User: My target is a probable bacterial Fe(2+)-trafficking protein: MARMVHCVKLGREAEGLEKPPLKGEVGKRIFENVSKDAWRMWLEHSKMLINEYRLDLISEAGQRIWMTELDKYFFSGGTEAAQPPPDYVAPKDKQE

The starting nanobody, numbered sequentially along its chain, is: EVQLVESGGGLVQAGGSLRLSCVASGISIKNHDMAWYRQPPGNERDWVATIEDDDTEYADSVKGRFTVSRDNAKNTLYLQMNSLEPEDTATYYCWDYAFEIWGQGTLVTVSS

Modelled complex:
């Protein structure tokens, strides 16, 4: 029997994730409040952010931006277009 | 670009050993739950092993023979396969639970 959550993104009961996708309190919050479908929507959305901002998710700075946008997407209403913080410095192109 | 790339597959005789690697690019796997799956020829993809931090879990068919591990410095997931049997013949895939991505797979053939 699939585990159900009240999905904050979809605004309805939907099948939840089988386990937290991330560690810590943010992972727990996603596990309790975000459906499988909504998580996959975020993953697709985040691919666009990674490309547009040239995020390097190995770096702490890139991870911080990714996490900030995740929080906006699910928990802050998600009404603003994503933009890098003013202090973010994009890494060099990967072709070097 | 975020991707997983498996390697280390090949032809090995029954009873032999093989170590598979899964190298991640564009993301760190350090804090991610990761898994190995395998797809025998003409069959569905089957779960093999999962690693969560230092905790590991295995399918009954491979328990005691396979060991999953990771090297965070190399951003690489490993599967050590010992005492291989012909039934272990499959394409092996790594999986990242957070990003829900597969690698391309690496073929393991175990001959009798």
């Amino acid at each position: 029997m699939a585990r159900m959550v009240h999905c904050v993104k979809l605004g309805r009961e939907a099948e939840g994730l089988e386990k937290p996708p991330l560690k810590g309190e943010v992972g727990k919050r996603i596990f309790e409040n975000v459906s499988k479908d909504a998580w996959r929507m975020w993953l697709e959305h985040s691919k666009m952010l990674i490309n547009e901002y040239r995020l390097d998710l190995i770096s702490e700075a890139g991870q911080r931006i990714w996490m900030t946008e995740l929080d906006k997407y699910f928990f802050s209403g998600g009404t603003e277009a994503a933009q890098p913080p003013p202090d973010y410095v994009a890494p060099k192109d990967k072709q070097e | 670009e975020v991707q997983l790339v498996e390697s280390g597959g090949g032809l090995v005789q029954a009873g032999g050993s093989l170590r598979l690697s899964c190298v991640a690019s564009g993301i760190s796997i350090k804090n991610h739950d990761m898994a190995w799956y395998r797809q025998p020829p003409g069959n569905e993809r089957d779960w093999v092993a999962t690693i969560e931090d230092d905790d590991t879990e295995y399918a009954d068919s491979v328990k005691g023979r396979f060991t999953v591990s990771r090297d965070n410095a190399k951003n690489t997931l490993y599967l050590q396969m010992n005492s291989l049997e012909p039934e272990d013949t499959a394409t092996y895939y790594c999986w990242d639970y957070a990003f829900e991505i597969w690698g391309q797979g690496t073929l393991v053939t175990v001959s009798s």

How does it sit?

Model: These structures and binding effects, however plausible, are computed rather than measured. The binder's D33, E52 and D53 form salt bridges with the target's loop lysines, K19 and K23. In CDR1, G26 makes a backbone hydrogen bond with target L57, and I27 rests against that leucine. In CDR3, Y97 lies against target K19, the A98 backbone hydrogen-bonds to W39, F99 contacts L57 and W66, and E100 pairs with R40 beside L43.

User: Does the binder gain or lose affinity with S to T at position 28, D to P at 53 and A to V at 98?

Model: It is predicted to lose affinity. Proline in CDR2 cannot keep the salt bridge to target K23, which may contribute, but the mutant has no reliable pose to inspect.

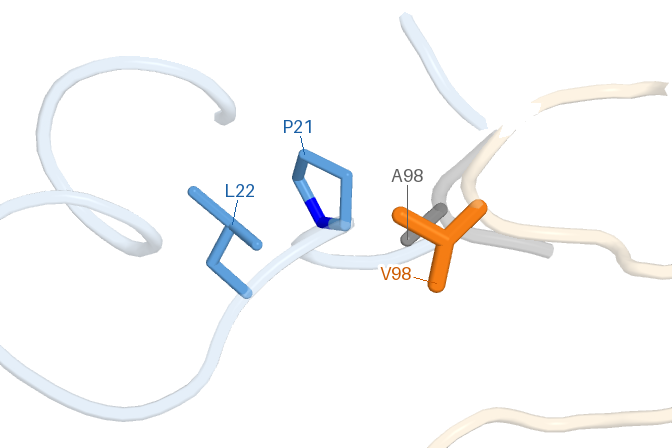
A to V at 98 near P21 and L22, with the old side chain gray, the new one orange and target residues blue. The close-ups each come from a single predicted structure, whose polar contacts are dashed; a bond that most other predictions lack is treated as absent in the text.

User: Is Y to G at position 97 with A to L at 98 worse than the starting design?

Model: Yes, it is predicted to be far worse. No dependable pose emerges, though glycine removes the CDR3 ring that lay against target K19, and leucine may crowd its surroundings.

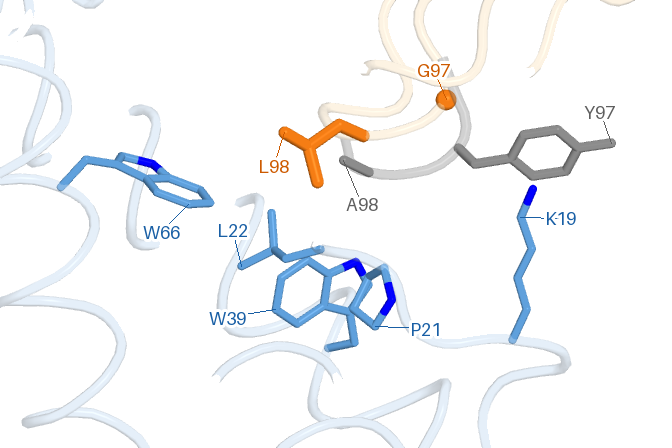
Y to G at 97 and A to L at 98, with target K19, P21, L22 and W39.

User: Do E to K at position 57, A to L at 98 and F to W at 99 improve binding?

Model: No, modelled binding is worse. The binder's E57, in CDR2, has no lasting contact to lose. Enlarging two CDR3 neighbours may overfill the space near target W39 and W66, but the pose is uncertain.

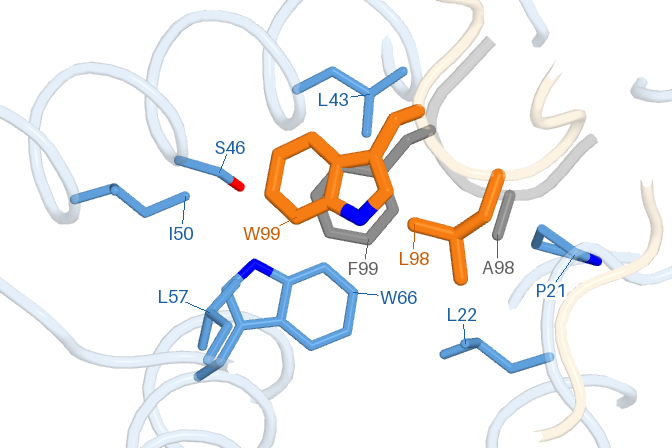
A to L at 98 and F to W at 99, with target L22, L57 and W66.

User: Tell me whether Y to Q at position 97, F to I at 99 and E to D at 100 affect binding.

Model: They seem to: predicted binding weakens greatly. The model cannot place this mutant reliably. CDR3 gives up both aromatic rings, and the shorter aspartate may struggle to reach target R40.

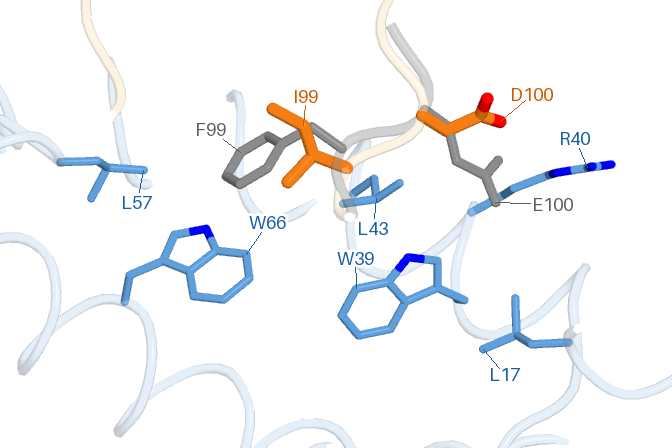
F to I at 99 and E to D at 100, overlaid on the earlier pose, with target R40, L43, L57 and W66.

User: Is the mutant with D to Y at position 53 and A to Y at 98 a better binder?

Model: No, it is predicted to be much poorer. It loses a charge partner for target K23 and puts a ring where only a methyl sat. Without a trustworthy pose, either remains a suspect.

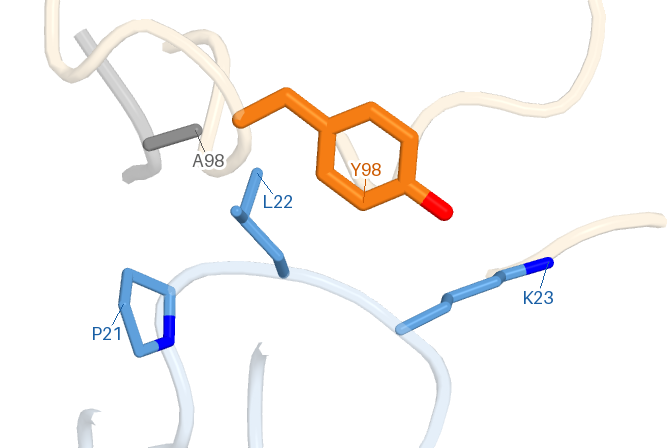
A to Y at 98, with target P21, L22 and K23.

User: Is affinity gained or lost with G to N at position 26 and I to L at 27?

Model: The prediction is a gain, making this the best design so far. G26 bonded only to target L57, whereas N26 hydrogen-bonds to the backbones of both L55 and L57. L27 merely grazes L57 and I58, so asparagine's amide, well suited to exposed loop backbone, is the likelier contributor.

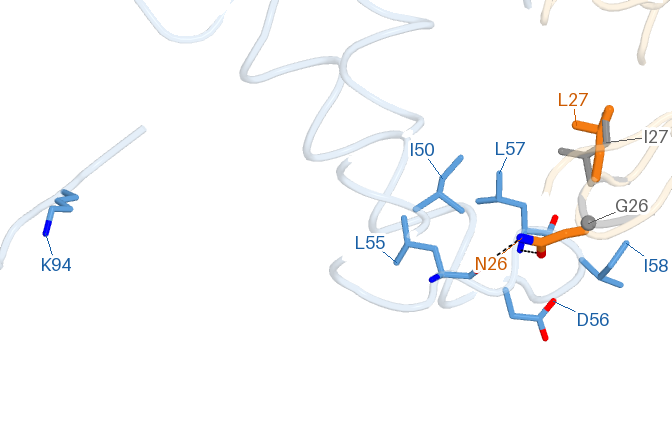
G to N at 26 and I to L at 27, with target L55, L57 and I58.

User: Building on that, is binding worse with L to G at position 27, D to E at 53 and F to R at 99?

Model: Yes, far worse in the prediction. Position 53 stays acidic, but arginine brings a charge to where F99 met hydrophobic L57 and W66 on the target. That mismatch is an inference, since the pose is unresolved.

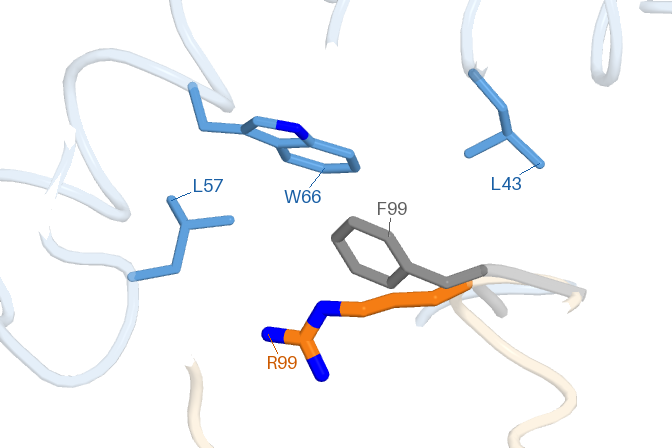
F to R at 99, overlaid on the earlier pose, with target L43, L57 and W66.

User: Do S to W at position 28 and D to M at 53 make it bind better?

Model: Yes, predicted binding goes up, and both carry forward. In CDR1, S28 only brushed the target, while tryptophan's broad ring lies against L57, Q63 and W66. M53 trades the K23 salt bridge for packing against that lysine. The added ring surface probably outweighs the lost charge pair.

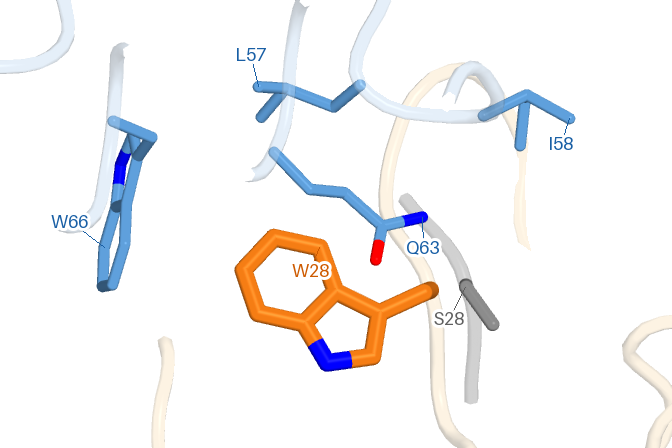
S to W at 28, with target L57, I58, Q63 and W66.

User: Is there any effect from N to G at position 31, M to D at 53 and A to T at 98?

Model: There seems to be: modelled binding improves, giving a new best design so far. D53 restores the salt bridge to target K23, which CDR1 position 31 still only skims. T98 keeps the backbone bond to W39, adds a hydrogen bond to the P21 backbone and nestles against P21 and L22, using threonine's polar and nonpolar sides. Y97 also gains a bond to the K19 backbone and contact with P21. No single substitution can claim the gain.

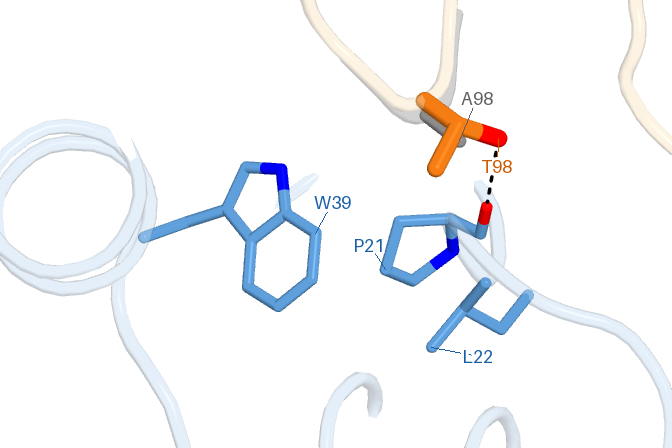
A to T at 98, with target P21, L22 and W39.

User: Does W to Y at position 28 with E to Q at 52 beat the best design so far?

Model: No, it is expected to bind much more poorly. The smaller Y28 meets target I58 and Q63 but lets go of L57 and W66. Neutral Q52, in CDR2, loses the K19 salt bridge, and Y97 loses its recently gained contacts.

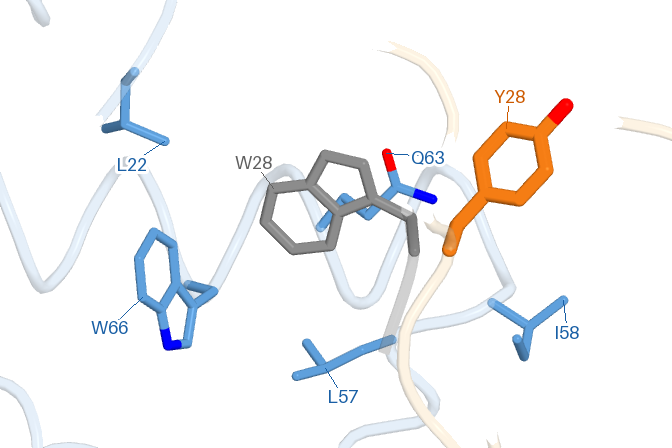
W to Y at 28, with target L57, I58, Q63 and W66.

User: Does affinity rise or fall with L to K at position 27, Y to L at 97 and F to L at 99?

Model: Predicted affinity falls sharply. No convincing pose forms, but leucines may not cover what the rings did: target K19 and P21 for Y97, and L57 and W66 for F99.

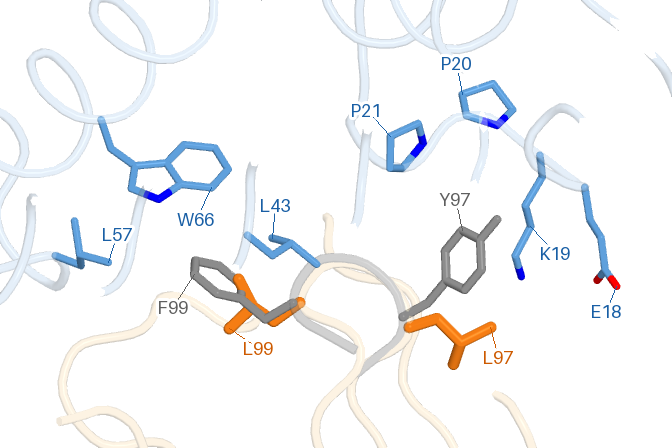
Y to L at 97 and F to L at 99, overlaid on the earlier pose, with target K19, P21, L57 and W66.

User: Is T to V at position 98 with F to L at 99 worse than the best design so far?

Model: Yes, it is computed to be far worse. Valine has threonine's shape without the hydroxyl, and it keeps only the contact with target L22, losing both hydrogen bonds. L99 still reaches W66 but no longer L57.

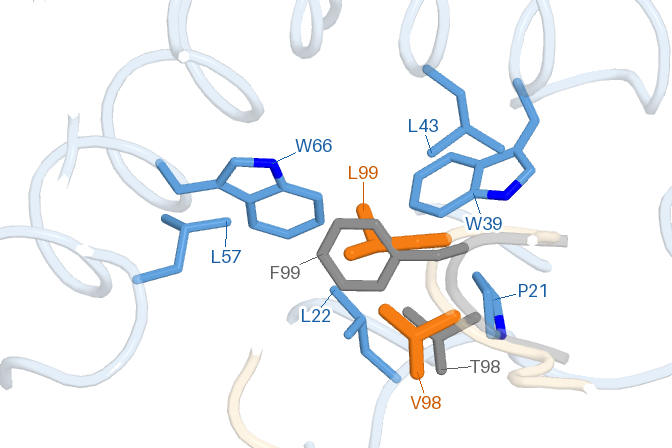
T to V at 98 and F to L at 99, with target P21, L22, L57 and W66.

User: Do G to N at position 31 and T to L at 98 strengthen binding?

Model: No, predicted binding is much worse. N31 settles against target K23, and L98 touches P21, L22, W39 and W66. Yet both hydrogen bonds at 98 disappear, along with D33's salt bridge to K23, its packing on K19, and Y97's bond to the K19 backbone. Extra bulk may displace these polar contacts.

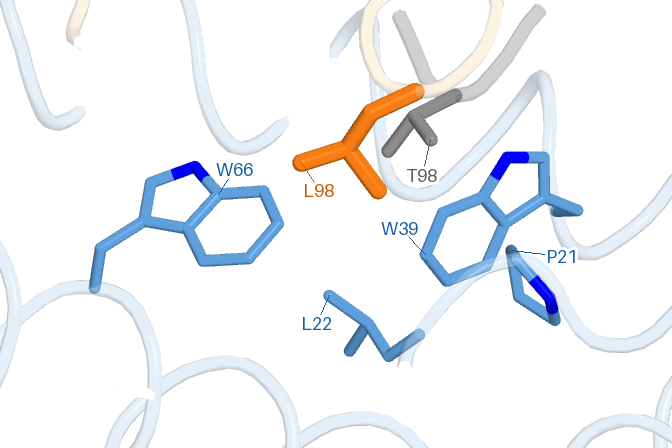
T to L at 98, with target P21, L22, W39 and W66.

User: Tell me whether H to E at position 32 and D to W at 33 change binding.

Model: They appear to: modelled binding weakens. CDR1 position 32 stays peripheral, while W33 lies against target K19 without the salt bridges to K19 and K23. T98 also loses L22. A new G31 backbone bond to K23 and E100 packing against R40 apparently don't compensate.

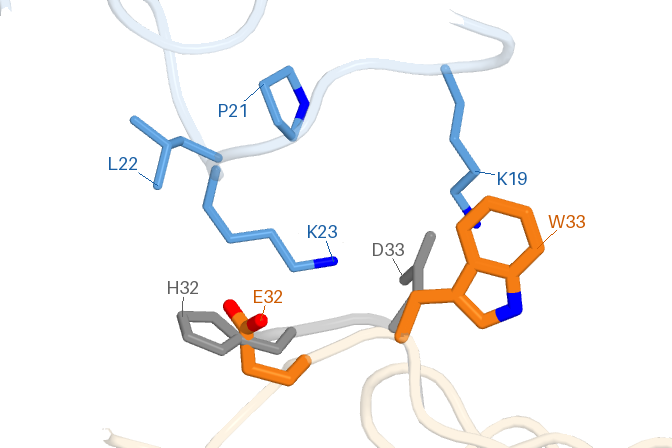
H to E at 32 and D to W at 33, with target K19, P21, L22 and K23.

User: Does D to K at position 33 with T to S at 98 give a better binder?

Model: No, a far poorer one is predicted. The pose is unreliable, but a lysine facing target K19 and K23 would turn attraction into repulsion. Serine can't be judged separately.

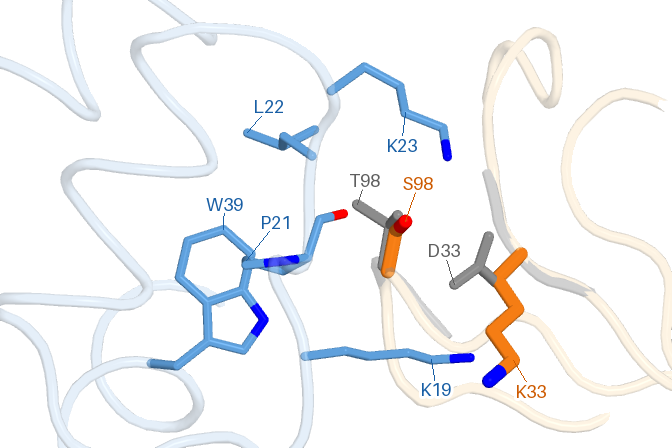
D to K at 33 and T to S at 98, overlaid on the earlier pose, with target K19, P21 and K23.

User: Do Y to F at position 97 and T to G at 98 gain or lose affinity?

Model: Neither: predicted affinity is about the same, so the best design so far stays. F97 keeps only its packing against target K19, G98 only its backbone bond to W39, and F99 loses L57. New contacts, W28 with target M67 and E100 with R40, may offset this, though the contacts don't fully explain the tie.

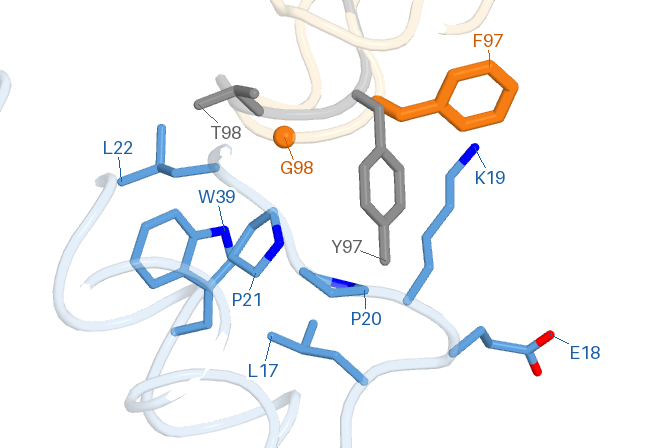
Y to F at 97 and T to G at 98, with target K19, P21, L22 and W39.

User: Is binding worse with W to S at position 28, Y to G at 97 and T to L at 98?

Model: Yes, it is predicted to be far worse. Two rings that gripped the target are gone, as is threonine's hydroxyl. With no credible pose, their shares can't be separated.

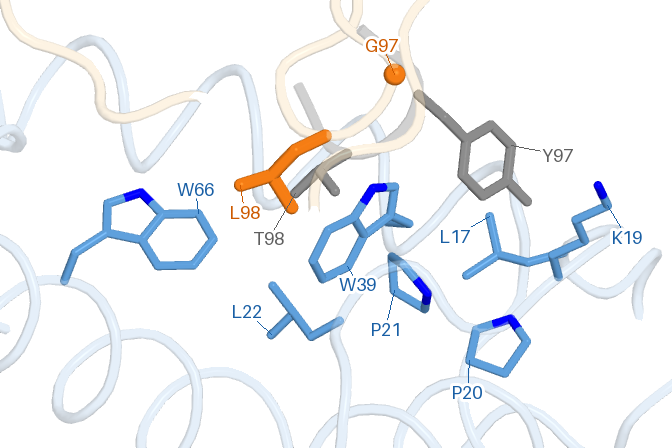
Y to G at 97 and T to L at 98, with target K19, P21, L22 and W39.

User: Which design is best overall?

Model: The one with N26, L27, W28, G31 and T98, and the original D53 restored. It has a confidently modelled interface and is predicted to bind far better than the start.

Its sequence is: EVQLVESGGGLVQAGGSLRLSCVASNLWIKGHDMAWYRQPPGNERDWVATIEDDDTEYADSVKGRFTVSRDNAKNTLYLQMNSLEPEDTATYYCWDYTFEIWGQGTLVTVSS

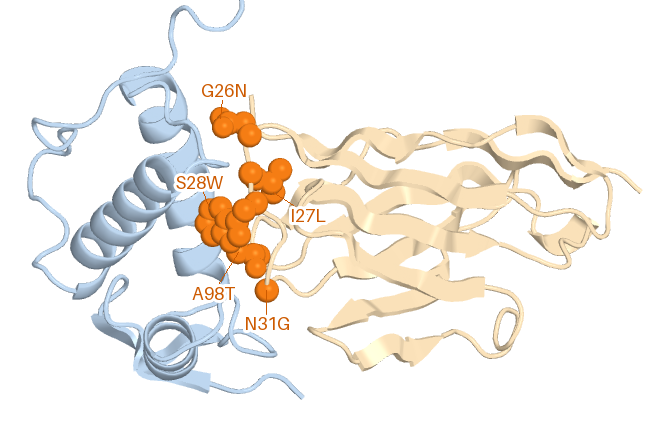
The final complex, with the target pale blue, the binder pale orange and side chains that differ from the start as orange spheres.

User: What does this target want from a binder?

Model: The predictions favor acidic binder residues at 33, 52 and 53 facing target K19 and K23, and glutamate at 100 facing R40, although methionine at 53 also appears in an improved mutant. They favor W28 and F99 over the target's L57 and W66, an aromatic ring at 97 against K19, and asparagine at 26 bonding to the L55 and L57 backbone. Position 98 seems best kept small and bonded through its backbone to W39: threonine also engages P21, while glycine does about as well alongside F97.

Because substitutions come in groups, individual preferences remain inferences. The predictions argue against valine, leucine or tyrosine at 98, losing the rings at 97 or 99, shrinking W28, and removing or reversing the charges at 33 and 52.